A glutamate, the last of three spaced along a stretch of strand, marks one end of a site on a UPF0033 domain-containing protein from Methanosarcinales. Hydrophobic residues lie between the glutamates, and a helical patch nearby carries two lysines and an arginine.

Target sequence: MIEVFGDTLKYHKRPLYFIMECLDARGLTCPIPLFYVKQRIEGMESGSLLEVFADDEKAKKTIPRWCGMHSHEVLEIVELGECFKILIRKS

Starting nanobody (VHH): DVQLVESGGGVVQPGGSLRLSCVASGYSVSKLDVGWYRQAPGKEREKVAHISVLGSIYYADSAKGRFTISRDESKNTVYLQMNSLRPEDTAAYYCRALNIKTGDYYWGQGTLVTVSS

Predicted complex (target, then binder):
Amino acid sequence: MIEVFGDTLKYHKRPLYFIMECLDARGLTCPIPLFYVKQRIEGMESGSLLEVFADDEKAKKTIPRWCGMHSHEVLEIVELGECFKILIRKS
Amino acid sequence: DVQLVESGGGVVQPGGSLRLSCVASGYSVSKLDVGWYRQAPGKEREKVAHISVLGSIYYADSAKGRFTISRDESKNTVYLQMNSLRPEDTAAYYCRALNIKTGDYYWGQGTLVTVSS
Repeated sequence: MIEVFGDTLKYHKRPLYFIMECLDARGLTCPIPLFYVKQRIEGMESGSLLEVFADDEKAKKTIPRWCGMHSHEVLEIVELGECFKILIRKS
Repeated sequence: DVQLVESGGGVVQPGGSLRLSCVASGYSVSKLDVGWYRQAPGKEREKVAHISVLGSIYYADSAKGRFTISRDESKNTVYLQMNSLRPEDTAAYYCRALNIKTGDYYWGQGTLVTVSS
């Protein structure tokens, strides 16, 4: 029996669904990417994932710091060349 | 506090190889987003390679196929293997760590790589 935390289907061997929200903040500069992260996370369920795309290097500092202050977890930051992705789990 | 010490730079001939090391202390390298940057005289600092906390790897176009980034958690070290070196690879190489929990950045002091006859 396989279950996916969050949006779980109770069925043996059925496909599992993952709830991952996506926020595209490319082209935006501080403080706007963080503002959108705050707004999106407010509407999410605990344990849900948020994938944030951004290209302002300051967001690599401001978003993790805000997440830490609010007990949200930054799981990964992935360099993509002209932009990057921050993966966040809502507490 | 996280401290980073780079080593492995030196003078090599074109076509040569060097392995740079970035030894972290004060925090586990497995929890750090680590990248190598370089700055040549008269140029802006540029990204060379990057390894994320979960192991995702990025290379700049100038490094693809020649450089390899890797992480050894047992030695708390990130490496940059540089092969087929060219004169344009001459630069100061810096390790940068980002603590993805706090957003704090840490830089090493750099190690110099010179590629010349």

All structures and binding effects described here were computed, not measured in a laboratory. Residues are numbered sequentially along each chain, without an antibody numbering scheme. Every substitution was made in the binder, and each variant was compared with the reference, the best design up to that point. The first reference was the starting nanobody, which had no reliably modelled position on the target.

## Variant 1: CDR1 and CDR3

Changing lysine 31 to tyrosine and arginine 96 to glutamate sent computed binding down. The pair removed two positive charges and added a negative one, but neither design docked convincingly, so no contact explained the decline.

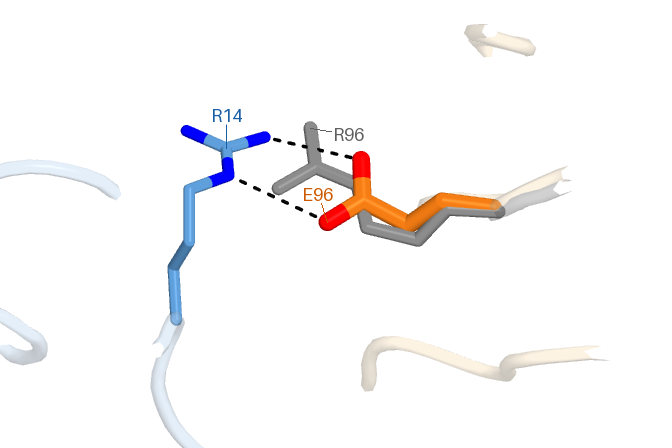
Arginine 96 to glutamate near target Arg14, with the old binder laid onto the new pose (old side chain gray, new orange, target blue). Dashes in these pictures mark polar contacts in a single prediction; only those that persist from model to model count as bonds in the text.

## Variant 2: positions 31, 96 and 101

Lysine 31 to tyrosine, arginine 96 to glutamate and lysine 101 to arginine were together predicted to be harmful. The added substitution kept a positive charge in CDR3, and the binder's placement remained uncertain.

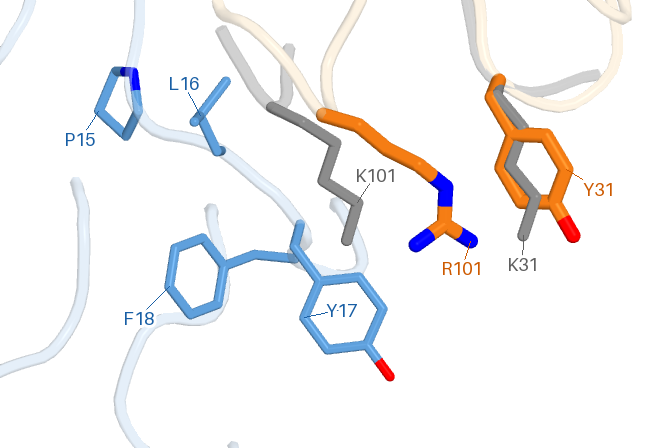
Lysine 101 to arginine and lysine 31 to tyrosine near target Pro15, Leu16, Tyr17 and Phe18, with the old binder overlaid on the new pose.

## Variant 3: positions 28, 96 and 101

Computed binding went down with serine 28 to threonine, arginine 96 to glutamate and lysine 101 to arginine. The binder kept Lys31 this time, but still found no dependable pose.

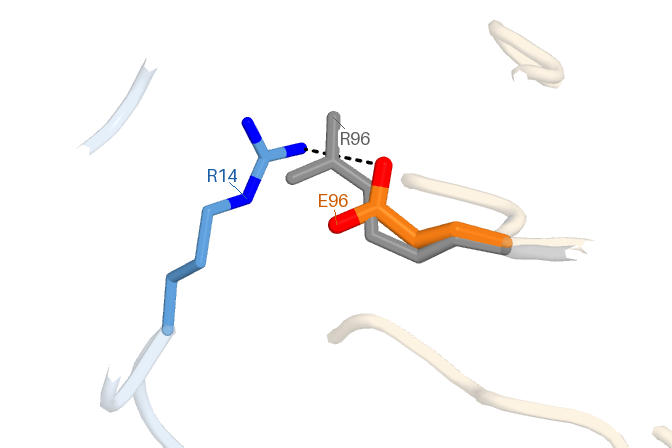
Arginine 96 to glutamate near target Arg14, with the old binder overlaid on the new pose.

## Variant 4: positions 28 and 96

Serine 28 to threonine with arginine 96 to glutamate was predicted to be harmful, again without a clear pose. All four variants so far shared Glu96, which made that charge reversal a suspect, though it was never tested alone. The starting design remained the reference.

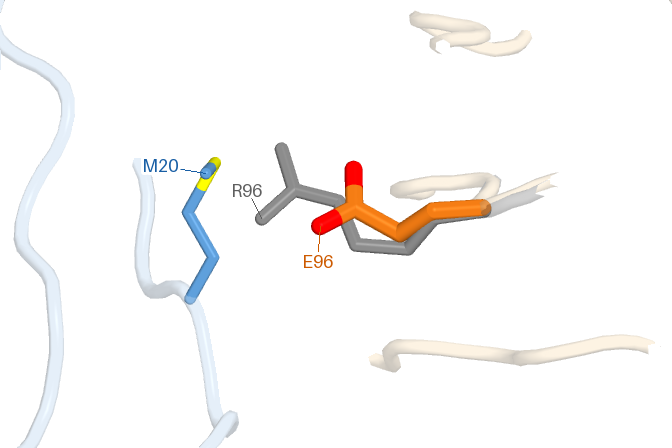
Arginine 96 to glutamate near target Met20, with the old binder overlaid on the new pose.

## Variant 5: all three loops

With aspartate 33 to asparagine, tyrosine 58 to leucine and lysine 101 to asparagine, computed binding went up sharply. A defined interface appeared. Binder Asn33 hydrogen-bonded to the backbone of target Ile77, Leu58 lay against target Glu79, and Asn101 grazed target Pro64, Arg65 and Val74.

Unlike aspartate, asparagine can donate a hydrogen bond and brings no negative charge to an acidic strand. Removing the binder's Lys101 may also have eased repulsion from target Arg65. The three effects could not be separated, and all three substitutions entered the reference.

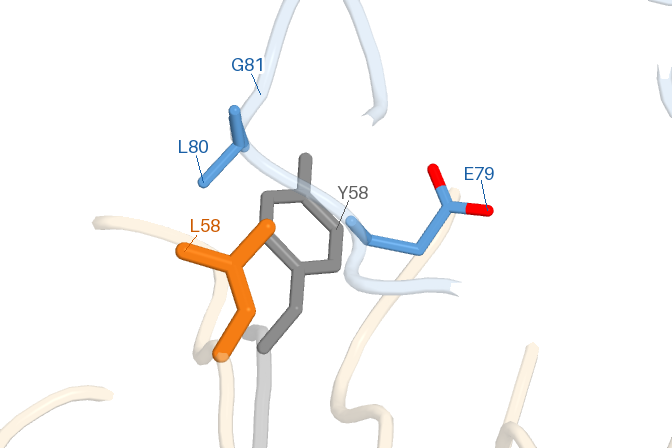
Tyrosine 58 to leucine beside target Glu79, Leu80 and Gly81.

## Variant 6: CDR2 and CDR3

Serine 56 to threonine, leucine 98 to tyrosine and asparagine 101 to lysine were predicted to be very harmful. In the reference, binder Ser56 had rested on target Val78 and Leu98 on target Lys60. The variant had no reliable pose, perhaps because tyrosine crowded the interface or the restored lysine approached the basic helix.

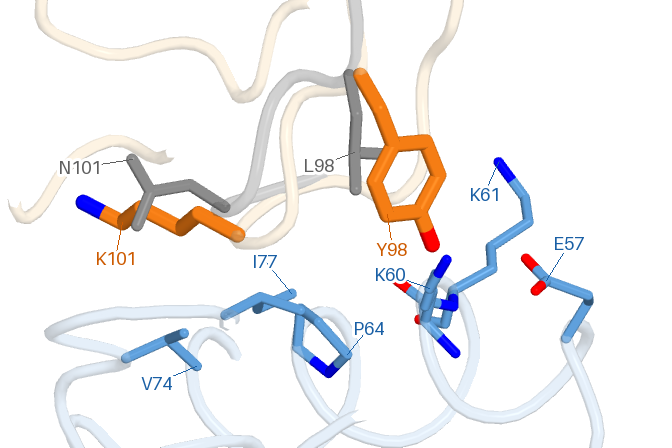
Leucine 98 to tyrosine and asparagine 101 to lysine, overlaid on the earlier pose near target Lys60, Pro64, Val74 and Ile77.

## Variant 7: CDR1 and CDR2

Serine 28 to threonine, histidine 50 to tyrosine and leucine 58 to tyrosine sent computed binding up. Binder His50 had only leaned on target Glu79, whereas Tyr50 hydrogen-bonded to its backbone. Binder Arg96 also gained a salt bridge to Glu79.

These polar contacts plausibly outweighed the packing lost between binder position 58 and Glu79, and between binder Ser56 and target Val78. Position 28 made no lasting contact in either form. This variant became the reference.

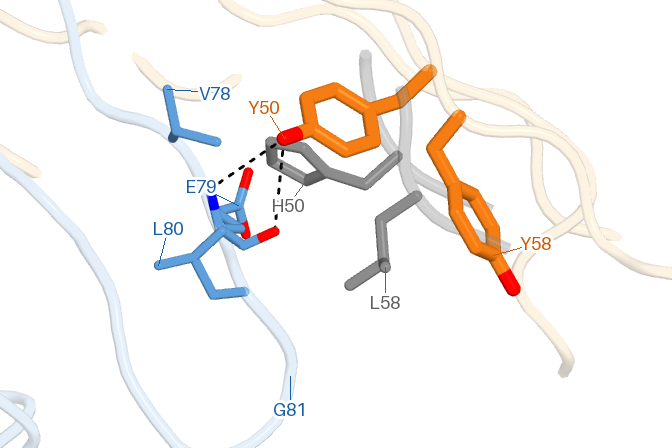
Histidine 50 to tyrosine and leucine 58 to tyrosine beside target Val78, Glu79 and Leu80.

## Variant 8: positions 50, 56 and 100

Computed binding went down steeply with tyrosine 50 to arginine, serine 56 to arginine and isoleucine 100 to leucine. The pose became uncertain, leaving no assurance of the binder's Tyr50 hydrogen bond or the packing of position 100 on target Val74 and Ile77. Arginines might seem suited to an acidic strand, but their length may have been hard to accommodate.

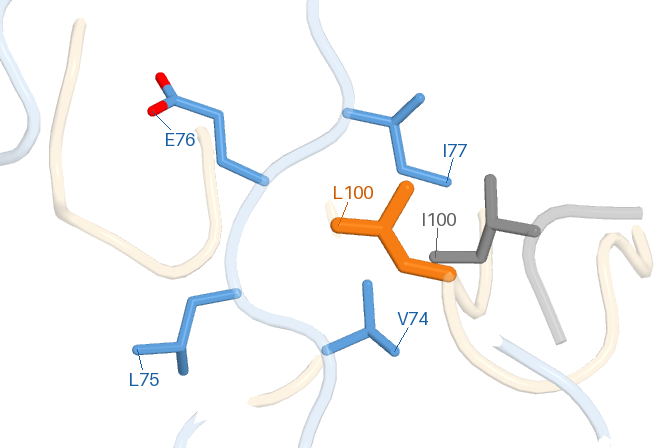
Isoleucine 100 to leucine beside target Val74, Leu75, Glu76 and Ile77.

## Variant 9: positions 33, 52 and 100

Asparagine 33 to histidine, serine 52 to threonine and isoleucine 100 to leucine proved very harmful in the prediction. All three binder positions had gripped the strand: Asn33 at the target's Ile77 backbone, Ser52 through a hydrogen bond to Glu76, and Ile100 by packing. No clear pose survived. A histidine ring may have been unable to reproduce asparagine's bonding geometry.

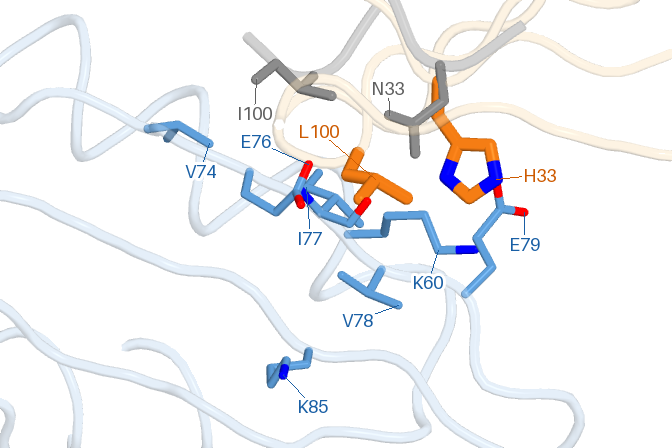
Isoleucine 100 to leucine and asparagine 33 to histidine, overlaid on the earlier pose near target Val74, Glu76 and Ile77.

## Variant 10: positions 50, 100 and 102

Tyrosine 50 to aspartate, isoleucine 100 to leucine and threonine 102 to tryptophan sent computed binding down. Binder Asp50 sat against the like-charged target Glu79 without the backbone hydrogen bond. Leu100 packed on target Val74, Glu76 and Ile77, so leucine alone probably did not explain the two preceding lost poses. Where Thr102 had skimmed the helix, Trp102 lay on target Arg65, Gly68 and Met69.

Binder Ser56 regained target Val78, and binder Lys47 paired with Glu79 but came close to target Lys60. The binder lost the Arg96 salt bridge, Leu98 packing on target Ile77 and a Tyr105 hydrogen bond to Lys60. The new contacts apparently did not compensate.

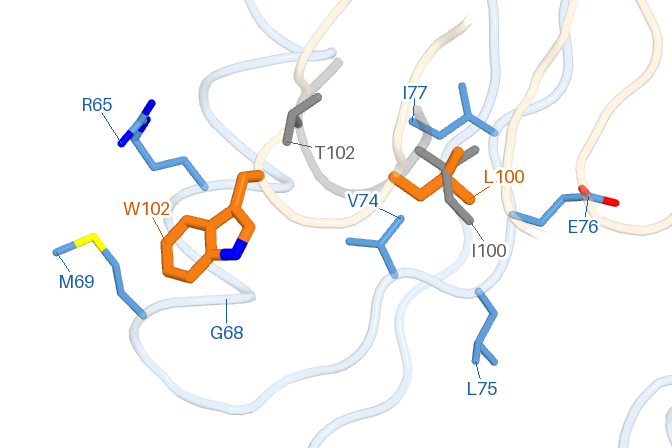
Isoleucine 100 to leucine and threonine 102 to tryptophan beside target Arg65, Met69, Val74 and Ile77.

## Variant 11: within CDR2

Tyrosine 50 to asparagine with serine 52 to threonine was predicted to be helpful. Binder Asn50 gave up the bond to the target's Glu79 backbone and made no persistent contact, while Thr52 kept the hydrogen bond to target Glu76. The contacts did not explain the gain, although threonine's branching might have steadied its hydroxyl. Both substitutions entered the reference.

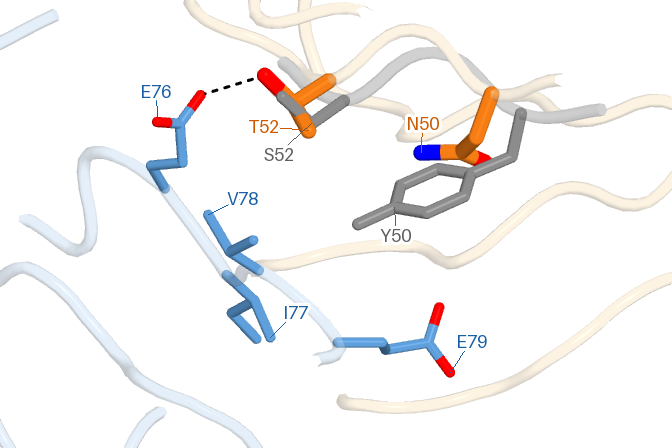
Serine 52 to threonine and tyrosine 50 to asparagine beside target Glu76, Ile77, Val78 and Glu79.

## Variant 12: positions 54, 98 and 101

After leucine 54 to phenylalanine, leucine 98 to isoleucine and asparagine 101 to arginine, computed binding went far down. Binder Leu54 had packed on target Glu76 and hydrogen-bonded to it through its own backbone, while Leu98 had covered target Ile77. The variant failed to dock clearly. Altered shapes at these contacts, or a positive charge near target Arg65, could have been responsible.

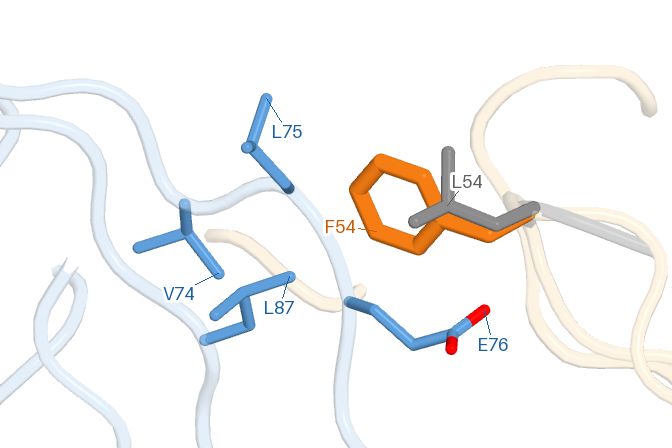
Leucine 54 to phenylalanine, overlaid on the earlier pose near target Leu75, Glu76 and Leu87.

## Variant 13: CDR1 and CDR3

Lysine 31 to glutamate, isoleucine 100 to valine and tyrosine 105 to lysine were predicted to be severely harmful. Binder Lys31 had formed a salt bridge with target Glu73, and Tyr105 had hydrogen-bonded to target Lys60 and Glu79. In that arrangement, Glu31 and Lys105 would each have faced a like charge, and valine would have offered less surface to target Val74 and Ile77. No dependable pose remained.

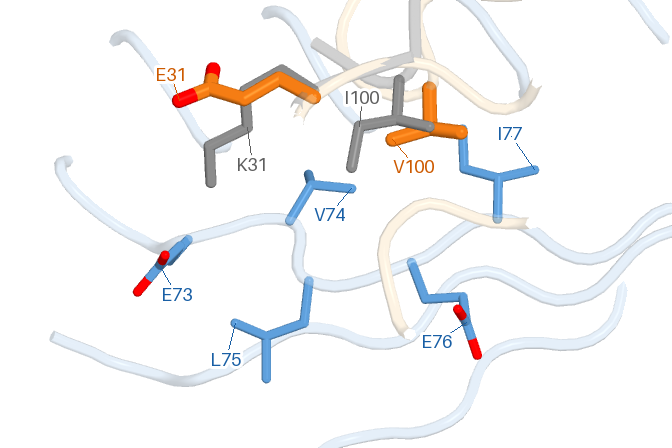
Isoleucine 100 to valine and lysine 31 to glutamate, overlaid on the earlier pose near target Glu73, Val74 and Ile77.

## Variant 14: two aromatic rings

Leucine 54 to phenylalanine with threonine 102 to tyrosine sent computed binding down sharply. Binder Thr102 had only brushed target Lys60, Lys61 and Pro64, and a still larger ring there had allowed a pose in variant 10. Suspicion therefore fell on Phe54, now present in two variants that lost their pose, which may have disrupted the fit against target Glu76.

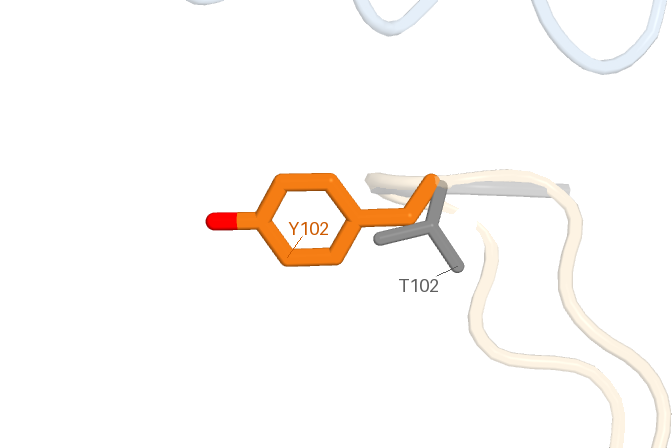
Threonine 102 to tyrosine, overlaid on the earlier pose, with no target residue close enough to be drawn.

## Variant 15: within CDR3

The prediction for asparagine 99 to aspartate, asparagine 101 to lysine and glycine 103 to valine was strongly harmful. Binder position 99 stayed out of steady contact, and Lys101 only grazed target Pro64. Val103 packed on target Lys60, Lys61 and Pro64, far more than glycine's glancing contact. However, binder Lys31 lost target Glu73 and Leu98 lost target Ile77, suggesting that added bulk at the helix had shifted the binder along the strand.

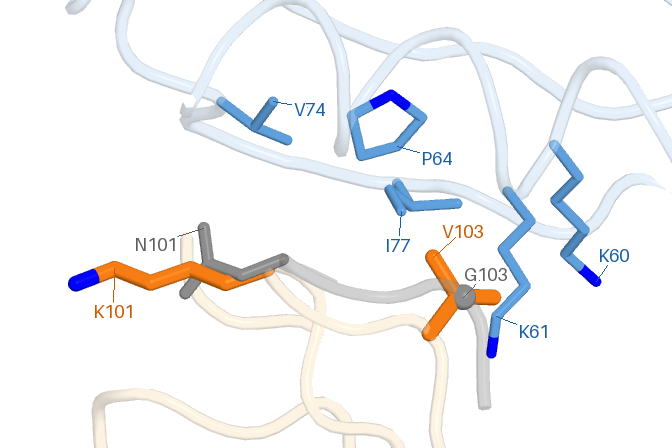
Glycine 103 to valine and asparagine 101 to lysine beside target Lys60, Lys61, Pro64 and Val74.

## Variant 16: positions 52, 96 and 103

Computed binding went down heavily with threonine 52 to asparagine, arginine 96 to histidine and glycine 103 to glutamate. The pose became unreliable. Two binder anchors had been replaced, the Thr52 hydroxyl at target Glu76 and the Arg96 charge at target Glu79. Histidine, shorter and mostly neutral, was unlikely to sustain that salt bridge, and the target's lysines near position 103 brought no evident rescue.

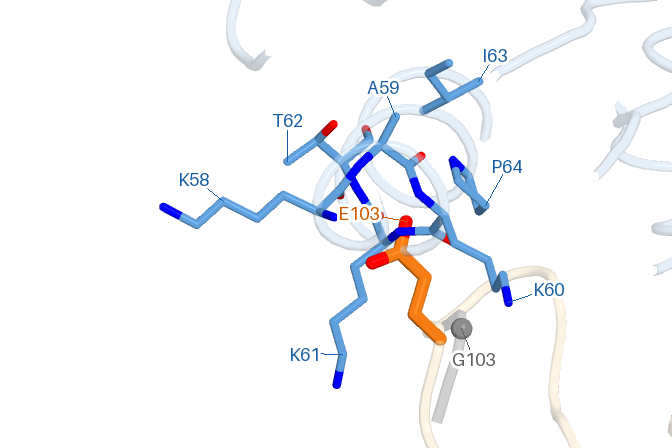
Glycine 103 to glutamate, overlaid on the earlier pose near target Lys60, Lys61 and Pro64.

## Variant 17: positions 96, 102 and 103

Arginine 96 to phenylalanine, threonine 102 to isoleucine and glycine 103 to alanine were predicted to be very harmful. No convincing pose emerged. Phenylalanine could not form the salt bridge to target Glu79, and although binder positions 102 and 103 had scarcely met the helix, the loop may have needed glycine's flexibility.

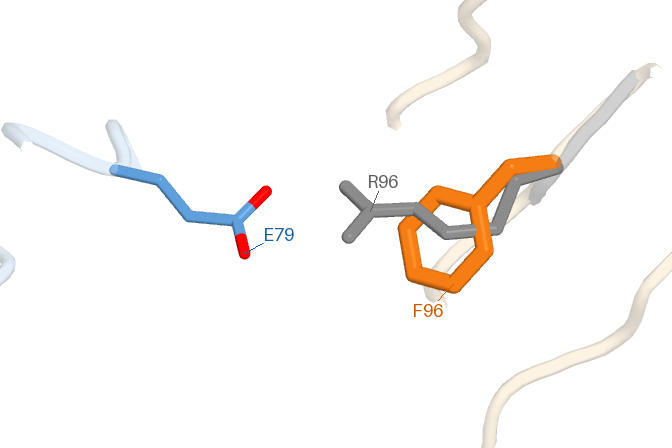
Arginine 96 to phenylalanine, overlaid on the earlier pose near target Glu79.

## What the target favored

Variant 11 was the best design overall, with a confidently modelled interface and computed binding far above the start. It carried Thr28, Asn33, Asn50, Thr52 and Asn101, and position 58 had returned to tyrosine.

Final sequence: DVQLVESGGGVVQPGGSLRLSCVASGYTVSKLNVGWYRQAPGKEREKVANITVLGSIYYADSAKGRFTISRDESKNTVYLQMNSLRPEDTAAYYCRALNINTGDYYWGQGTLVTVSS

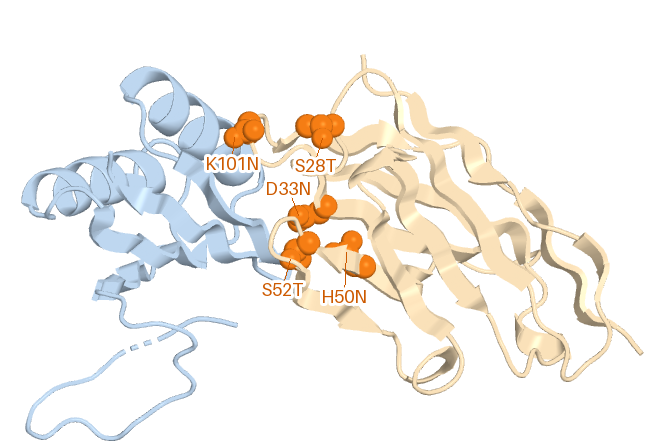
The final complex, with the target pale blue, the binder pale orange and side chains that differ from the start as orange spheres.

The predictions favored a binder that followed the target's strand from Glu73 to Glu79. Positive side chains met the two ends, binder Lys31 at Glu73 and Arg96 at Glu79. Between them, compact polar residues supplied hydrogen bonds, Asn33 to the target's Ile77 backbone and Thr52 to Glu76. Aliphatic residues supplied packing: Leu54 on target Glu76, Leu98 on Ile77, and Ile100 on Val74 and Ile77. At the helix, binder Asp104 paired with target Lys61, while Tyr105 linked target Lys60 to Glu79.

Because substitutions always came in groups, the warnings were inferences. The predictions argued against removing the binder's positive charges at 31 and 96, placing rings at 33, 54 or 98, putting a charge at 50 or a positive one at 101, and replacing Gly103. Extra packing on the helix did not pay when contacts with the strand were lost.